User: A phenylalanine on a strand, with helices nearby, marks the site on this target, a DUF559 domain-containing protein from Planctomycetia. The binder is a nanobody.

Target: MSTDQNPDALGHARQLRRNLTFPERLLWSRLRDRRLSGQKFVRQAPIGPFIVDFLCRQHSLVIELDGASHDNRGRRDMARQRQLEASGFRVIRFSNDDVLREMDTVLEAILKAVDGATA

Starting nanobody: QVQLQESGGGLVMTGGSLRLSCAVSGRTSSVGAAAWFRQAPGKEREFVSGMDWRSGSTYSADSVKDRFTISRDKTKNTVYLQMNSLKPEDTAVYYCAASKLSNLYTAVSASYYNYWGQGTQVTVSS

Predicted structure:
């Protein structure tokens, strides 16, 4: 488990897990309640040691939003993605800017990933 | 809409270099990422190198990362692929692609690219 240094940073990690950013809330408003072609998504879903932003369990699809400018955690994100993929999930990622500026394109990409919707 | 036109392909000897260009025109403000793909006969189109258009960050396939460099000229709306130390297995049609999306970690899939050029042939001879 390489979630991190410990520390207590534990309170901070729990807080991050509970608080959605505005782009995450915006995407969730389009995914919740089967709004995207009837697909069931869960937000902040636990998978092993990770809490992922959104999960479609039926298709083993993880969706993550990455902050482009203040989140230079590319190495950590790749290790996390490899671990999720080793557990049988596909991971797709969007920037916050993708959600804020190109929501329809994001939704189309998600539907292509679940293999049931093309526009 | 966005239009892409590749140039710079041709015949080159093993060990040689080429620089591909991709002119990007139209509504270029809607571009979030640009990339090069290639397709050899009988194979699927594969990712070569990509760039997040807004941040300038780049990512290349492991097979080419030490030999190929993607770059851009912001003033000409042009994306380049500098290909060095070319090998016969680099022979392919090279395609420029662009997407409204900007996340580099998903940029390796052709399905995330909205706009495509017509391709330019690169042939590396022994």
């Amino acid at each position: 488990m390489s979630t991190d240094q410990n520390p207590d940073a534990l309170g901070h990690a729990r807080q991050l897990r509970r608080n959605l950013t505005f782009p995450e809330r915006l995407l969730w408003s389009r995914l919740r309640d089967r709004r995207l072609s009837g697909q069931k998504f869960v937000r902040q879903a636990p998978i092993g040691p990770f809490i992922v932003d959104f999960l479609c369990r039926q298709h083993s699809l993880v969706i993550e939003l990455d902050g482009a400018s203040h989140d230079n955690r590319g190495r950590r994100d790749m290790a996390r993605q490899r671990q999720l993929e080793a557990s049988g999930f596909r991971v797709i990622r969007f920037s916050n800017d993708d959600v804020l500026r190109e929501m329809d394109t994001v939704l189309e990409a998600i539907l292509k990933a679940v293999d049931g919707a093309t526009a | 809409q966005v239009q892409l036109q590749e140039s710079g392909g041709g015949l080159v000897m093993t060990g040689g270099s080429l620089r591909l260009s991709c002119a990007v025109s139209g509504r270029t403000s809607s571009v979030g990422a640009a990339a090069w793909f290639r397709q050899a006969p009988g194979k699927e189109r594969e990712f070569v190198s990509g760039m997040d258009w807004r941040s300038g960050s780049t990512y290349s396939a492991d097979s080419v990362k030490d030999r190929f460099t993607i770059s851009r000229d912001k003033t000409k709306n042009t994306v380049y692929l500098q290909m060095n130390s070319l090998k016969p297995e680099d022979t392919a049609v090279y395609y420029c692609a662009a997407s409204k999306l900007s996340n580099l970690y998903t940029a390796v899939s052709a399905s995330y690219y909205n706009y495509w050029g017509q391709g330019t042939q690169v042939t590396v001879s022994s």

How do they meet?

Reply: Every structure and outcome here is a model's prediction, with no experiment behind it. Numbering runs sequentially along each chain, not by an antibody scheme. The binder's CDR3 loop supplies most contacts, around the target's Phe94, while its CDR2 residue Arg54 forms a salt bridge with target Asp97. Each round alters the parent sequence, the best binder so far.

User: The first round changes binder Leu101 to Asn, Ser111 to Glu and Tyr112 to Val. On the target, the leucine rests against Phe94, Asp98, Thr105 and Val106, the serine grazes Lys112, and the tyrosine lies on Ala109. What happens?

Reply: The variant is predicted to bind more weakly and has no reliable placement. A polar asparagine may suit the greasy Phe94 patch poorly, though no substitution is isolated.

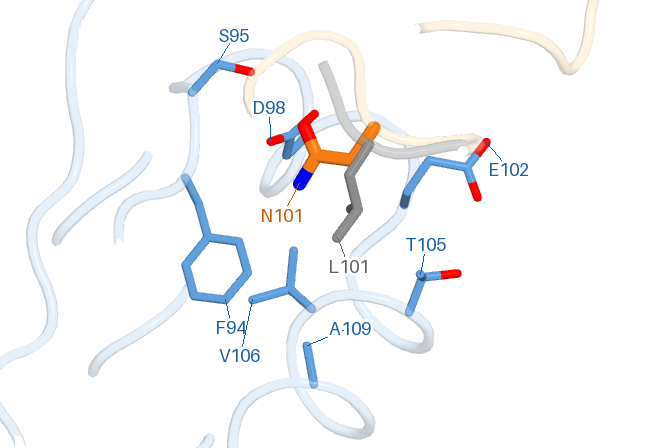
Binder Leu101 to Asn is overlaid on the parent pose, with the old side chain gray, the new one orange, and target residues including Phe94 and Val106 blue. Throughout, dashed lines are the polar contacts of just the one model drawn; the text goes by what most predictions agree on, which may be fewer bonds.

User: What about Ser30 to Pro, Leu101 to Gly and Ser102 to Lys? Ser30 has no stable contact, Leu101 covers that patch, and Ser102 hydrogen-bonds to target Ser95 and Asp98.

Reply: This comes out behind in the prediction. Its pose is uncertain, but glycine presumably leaves the patch bare, and lysine may be too long to replace serine's bonds.

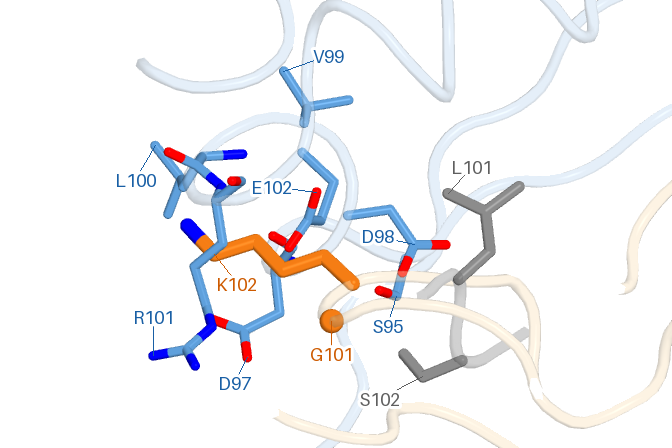
Binder Ser102 to Lys and Leu101 to Gly are overlaid on the parent pose near target Ser95 and Asp98.

User: And Ser57 to Thr, Lys100 to Arg and Thr106 to Ser? Only Lys100 has a steady partner, target Glu102.

Reply: The set is predicted to be tolerated, with about the same affinity, so the parent sequence stays. All are conservative changes, and no dependable pose shows their contacts.

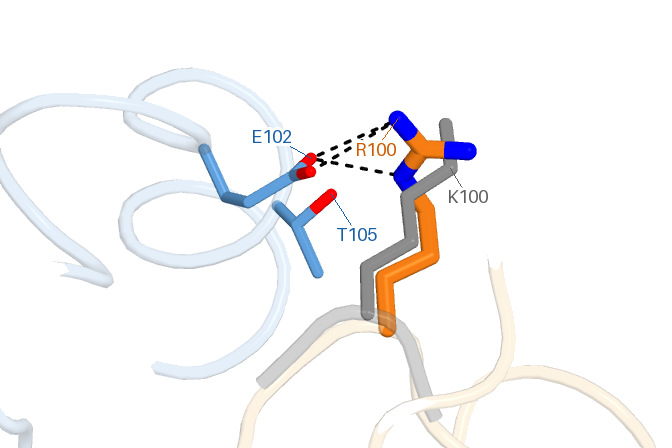
Binder Lys100 to Arg appears beside target Glu102 and Thr105.

User: Next come Lys100 to Arg, Asn103 to Gly and Ser111 to Gly. On the target, the lysine meets Glu102, the serine brushes Lys112, and the asparagine hydrogen-bonds to Asp66 while leaning on Arg93 and Phe94.

Reply: This is predicted to bind far more tightly and becomes the parent sequence. Arg100 forms a salt bridge with target Glu102, and Gly103 and Gly111 make backbone hydrogen bonds to target Asp98 and Lys112, respectively. Elsewhere, binder Tyr59 settles against target Met78 and Arg82, and binder Asp62 pairs with that arginine's charge. Arg100 brought no gain in the previous combination, so the glycines may help by letting the loop reseat.

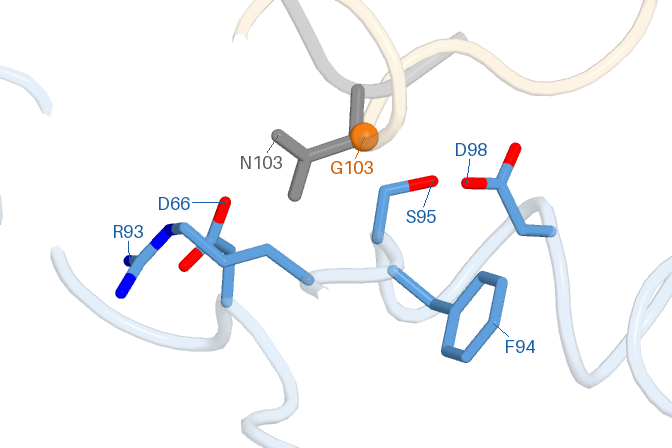
Binder Asn103 to Gly is shown with target Asp66, Arg93, Phe94 and Asp98.

User: How about Tyr59 to Asn, Gly103 to Asp and Leu104 to Gln? Tyr59 and Gly103 hold the contacts just described, and Leu104 sits against target Ile92 and Phe94.

Reply: They are expected to reduce affinity greatly, and the binder finds no clear position. Plausibly the new aspartate repels target Asp98, while the amides give up hydrophobic packing.

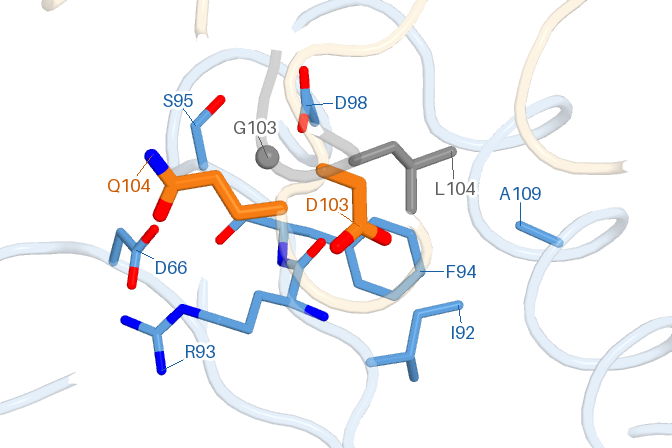
Binder Gly103 to Asp and Leu104 to Gln are overlaid on the parent pose by target Ile92, Phe94 and Asp98.

User: What of Leu104 to Ile with Tyr112 to Val? The leucine touches target Ile92 and Phe94, and the tyrosine now touches target Ile92, Ala109 and Ala113.

Reply: The pair comes out ahead in the prediction and is carried forward. Ile104 makes a backbone-to-backbone hydrogen bond with target Arg93, and Val112 still covers both alanines. Binder Tyr59 adds contact with target Gln81 and a hydrogen bond to Glu85, and binder Ser60 gains a backbone bond to target Arg82. Beta-branched isoleucine favors an extended backbone, which may help it pair with the target's strand.

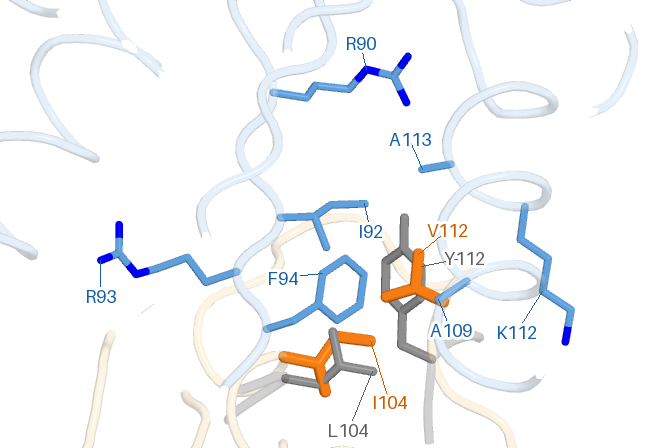
Binder Tyr112 to Val and Leu104 to Ile are drawn with target Ile92, Arg93, Ala109 and Ala113.

User: And Ala34 to Met with Val108 to Thr? Ala34 has no lasting contact, and Val108 only skims target Glu85.

Reply: Predicted binding is about level, and neither is kept. Met34 stays off the target and Thr108 still skims Glu85, which probably explains it, although binder Thr106 picks up target Met78.

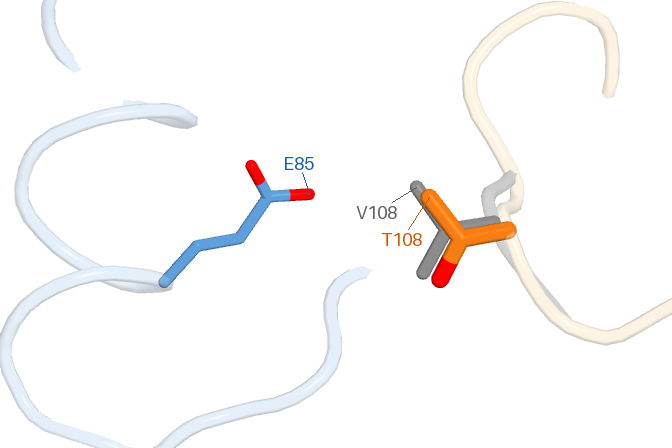
Binder Val108 to Thr is shown near target Glu85.

User: Consider Leu101 to Tyr, Ser102 to Asp and Asn114 to Asp. On the target, the leucine fills the Phe94 patch, the serine bonds to Ser95 and Asp98, and the asparagine grazes Thr105 and Lys112.

Reply: That is a much poorer predicted binder, with no trustworthy pose. Tyrosine may be too bulky for the patch, and Asp102 would put negative charge beside target Asp98.

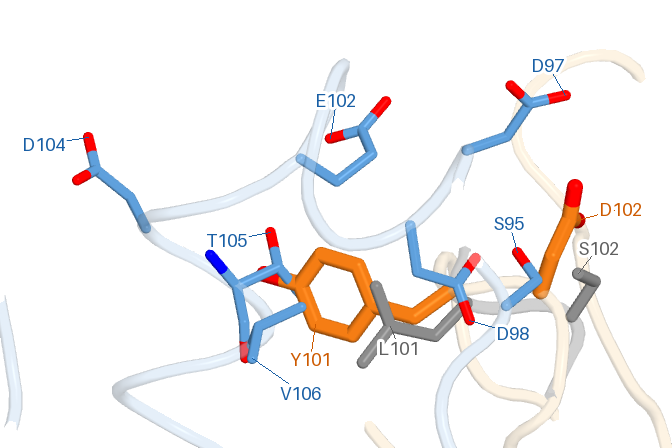
Binder Leu101 to Tyr and Ser102 to Asp are overlaid on the parent pose near target Ser95, Asp98 and Val106.

User: What about Tyr59 to Lys and Arg100 to Asn? The tyrosine spans target Met78, Gln81, Arg82 and Glu85, and the arginine pairs with target Glu102.

Reply: The prediction puts this far behind. Lys59 keeps only target Met78, Asn100 hardly reaches target Asp98 and Glu102, and binder Ser60 loses its bond. The likely cost is weakening two separate anchors at once.

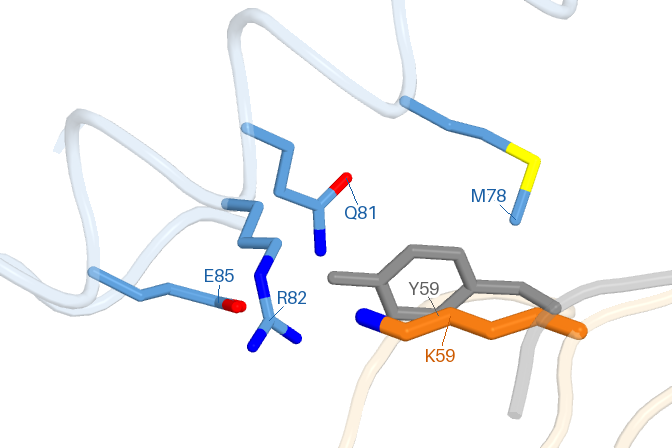
Binder Tyr59 to Lys appears with target Met78, Gln81, Arg82 and Glu85.

User: Then Asp52 to Asn, Ser57 to Gly and Val108 to Thr? The first two have no regular target partner, and Val108 brushes target Glu85.

Reply: Together they are expected to enhance affinity, and all three join the parent sequence. The new residues gain no contacts, and binder Asp62 loses its packing against target Arg82 while keeping the salt bridge. The contacts don't explain this gain.

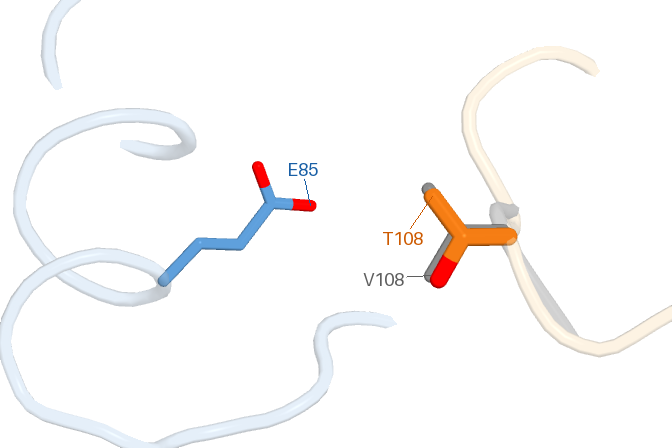
Binder Val108 to Thr is drawn beside target Glu85.

User: How do Arg100 to Leu, Gly103 to Leu and Thr106 to Ser fare? On the target, the arginine pairs with Glu102, the glycine bonds to Asp98, and the threonine now hydrogen-bonds to Gln81 and rests on Arg93.

Reply: They are predicted to be severely damaging. The pose is unresolved, but Leu100 cannot form a salt bridge, and Leu103 may crowd the loop.

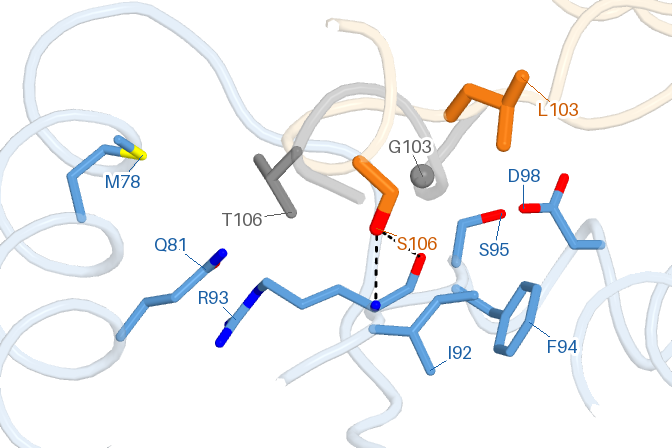
Binder Thr106 to Ser and Gly103 to Leu are shown with target Gln81, Arg93 and Asp98.

User: And Tyr59 to Thr with Gly103 to Leu? Tyr59 lies along the target helix bearing Arg82, and Gly103 bonds to target Asp98.

Reply: This variant is predicted to bind far more weakly. Thr59 has no steady contact, and Leu103 lies against target Asp66, Arg93, Phe94 and Ser95. Binder Ser102 loses hydrogen bonds to target Ser95 and Asp98, and binder Ile104 loses its strand pairing. The leucine seems to gain packing by prying its neighbors away.

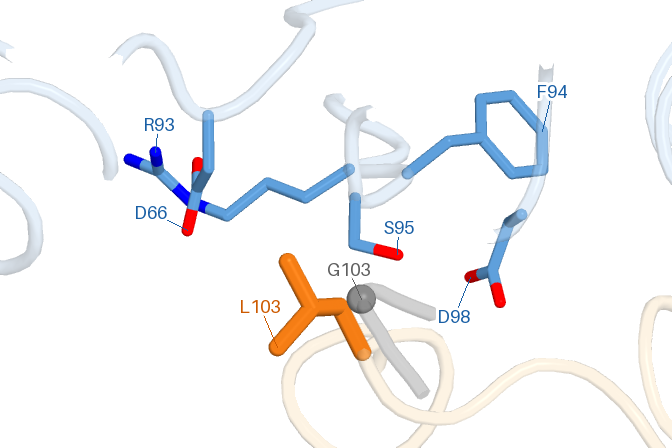
Binder Gly103 to Leu appears among target Asp66, Arg93, Phe94 and Ser95.

User: What about Thr58 to Ile and Gly103 to Pro? Thr58 just reaches target Met78, and Gly103 has its backbone bond to target Asp98.

Reply: A large drop in affinity is expected, and no pose is convincing. Proline lacks a backbone NH and restricts the chain, either of which could disrupt that bond.

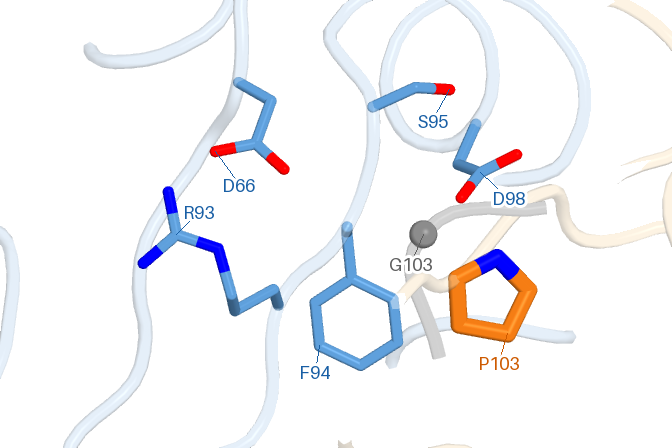
Binder Gly103 to Pro is drawn with target Phe94, Ser95 and Asp98.

User: Take Ser102 to Gly with Gly103 to Ser. Both old residues bond to target Asp98, and the serine also to target Ser95.

Reply: The swap gives a poorer predicted binder. Gly102 merely grazes target Asp98, while Ser103 bonds to target Asp66 and leans on Arg93 and Phe94, as the original asparagine does. Those contacts apparently cannot replace the bonds around Asp98.

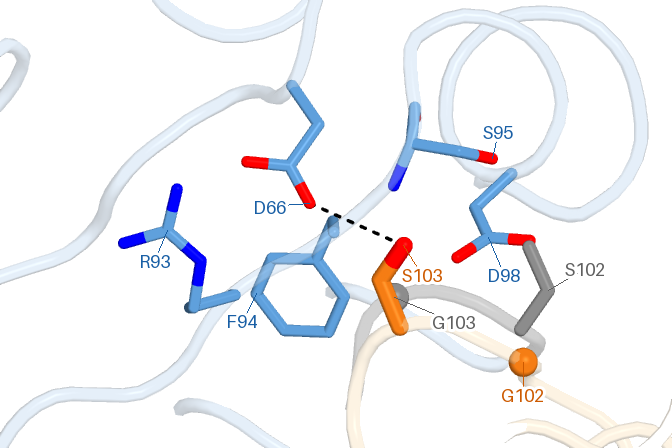
Binder Gly103 to Ser and Ser102 to Gly are shown by target Asp66, Ser95 and Asp98.

User: And Leu101 to Val, Gly103 to Ile and Gly111 to Val? The old residues meet the target's Phe94 patch, Asp98 and, faintly, Lys112, in that order.

Reply: This comes out far behind in the prediction, without a reliable placement. Val101 may underfill the patch, and branched side chains may obstruct the loop where glycines sit.

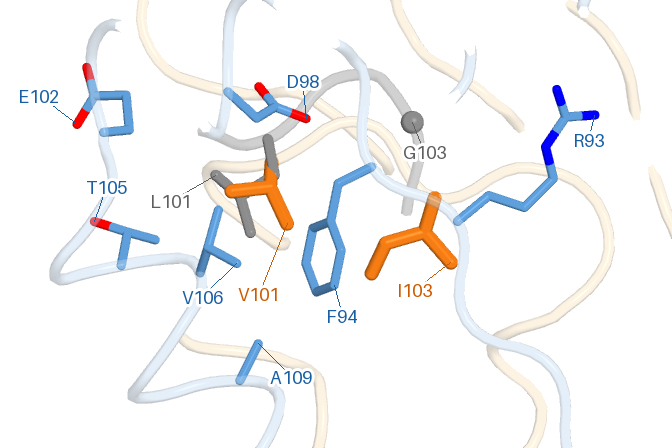
Binder Leu101 to Val and Gly103 to Ile appear with target Phe94, Asp98 and Val106.

User: What of Arg100 to Tyr and Ser102 to Asp? The arginine pairs with target Glu102, and the serine bonds to target Ser95 and Asp98.

Reply: The pair is expected to reduce affinity. Tyr100 loses the salt bridge and only brushes target Asp98. Asp102 keeps a bond to target Ser95 and a backbone bond to Asp98, but the two nearby carboxylates probably repel.

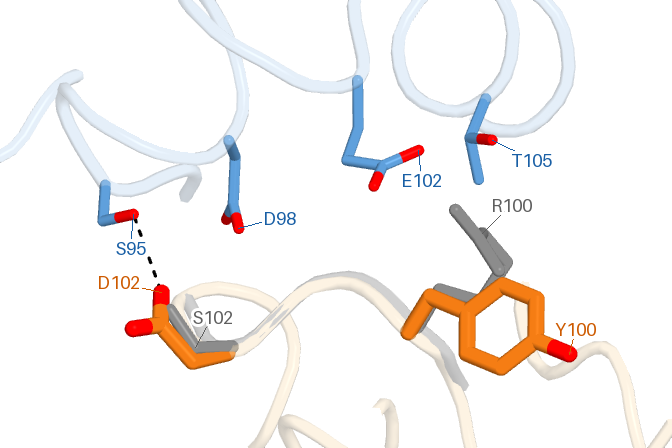
Binder Ser102 to Asp and Arg100 to Tyr are drawn near target Ser95, Asp98 and Glu102.

User: How about Leu101 to Val with Tyr105 to Leu? Leu101 touches target Phe94, Asp98, Glu102, Thr105 and Val106, while Tyr105 now scarcely meets target Asp66.

Reply: Much weaker binding is predicted, and the pose is uncertain. Shortening the well-packed leucine is the likelier cause, though the tyrosine could be supporting the loop's shape.

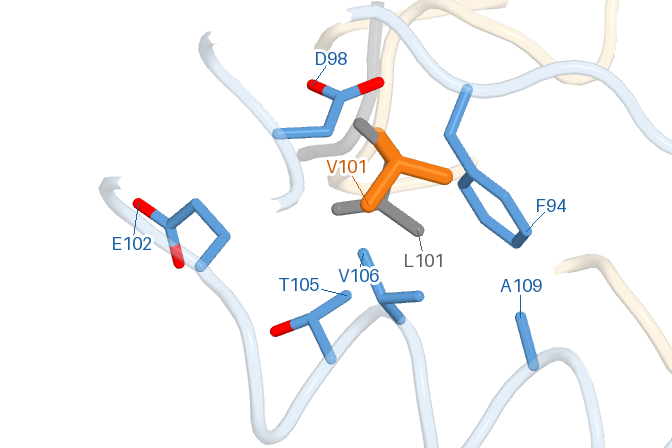
Binder Leu101 to Val is shown with target Phe94, Thr105 and Val106.

User: And Leu101 to Glu with Thr106 to Gly? Leu101 occupies the same patch, and Thr106 engages target Gln81 and Arg93.

Reply: These are predicted to be highly damaging, with no dependable pose. Glutamate would probably be repelled by target Asp98 and Glu102, and glycine lacks threonine's hydrogen-bonding hydroxyl.

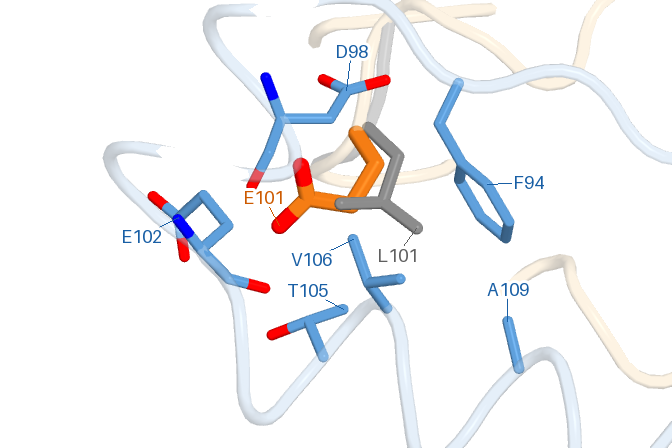
Binder Leu101 to Glu is overlaid on the parent pose near target Phe94, Asp98 and Glu102.

User: Which design is best overall?

Reply: The parent sequence from round ten is predicted to bind far more tightly than the start, with a confidently modelled interface. It carries Asp52 to Asn, Ser57 to Gly, Lys100 to Arg, Asn103 to Gly, Leu104 to Ile, Val108 to Thr, Ser111 to Gly and Tyr112 to Val.

Final nanobody: QVQLQESGGGLVMTGGSLRLSCAVSGRTSSVGAAAWFRQAPGKEREFVSGMNWRSGGTYSADSVKDRFTISRDKTKNTVYLQMNSLKPEDTAVYYCAASRLSGIYTATSAGVYNYWGQGTQVTVSS

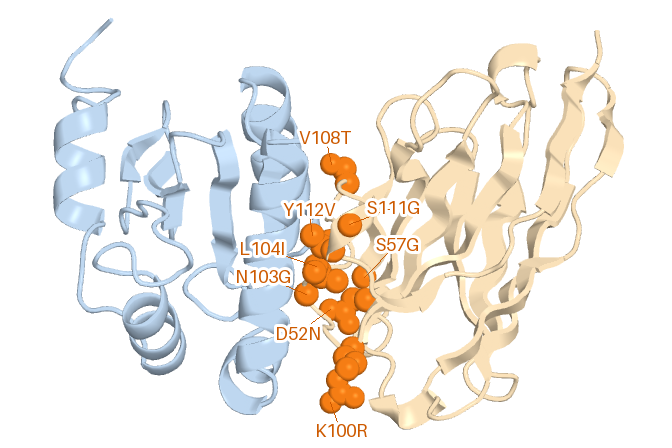
The whole final complex shows the target in pale blue and the binder in pale orange, with side chains that differ from the start as orange spheres.

User: So what does this target want from a binder?

Reply: The predictions favor a CDR3 fitted closely around target Phe94 and Asp98. In the binder, that means a positive Arg100 for target Glu102, a medium-sized hydrophobic Leu101 for the patch, a small neutral hydroxyl at Ser102, and no side chain at Gly103. Binder Ile104 pairs with the target's strand, Thr106 offers a hydroxyl to target Gln81, and a compact Val112 covers target Ala109 and Ala113. A second anchor sets the binder's aromatic Tyr59, Ser60 and acidic Asp62 against the target helix around Arg82.

Because substitutions come in groups, each position's role is an inference. Still, the predictions disfavor acidic residues at binder positions 101 to 103, smaller, larger or polar replacements for Leu101, any side chain at 103, and giving up either the ring at 59 or the positive charge at 100.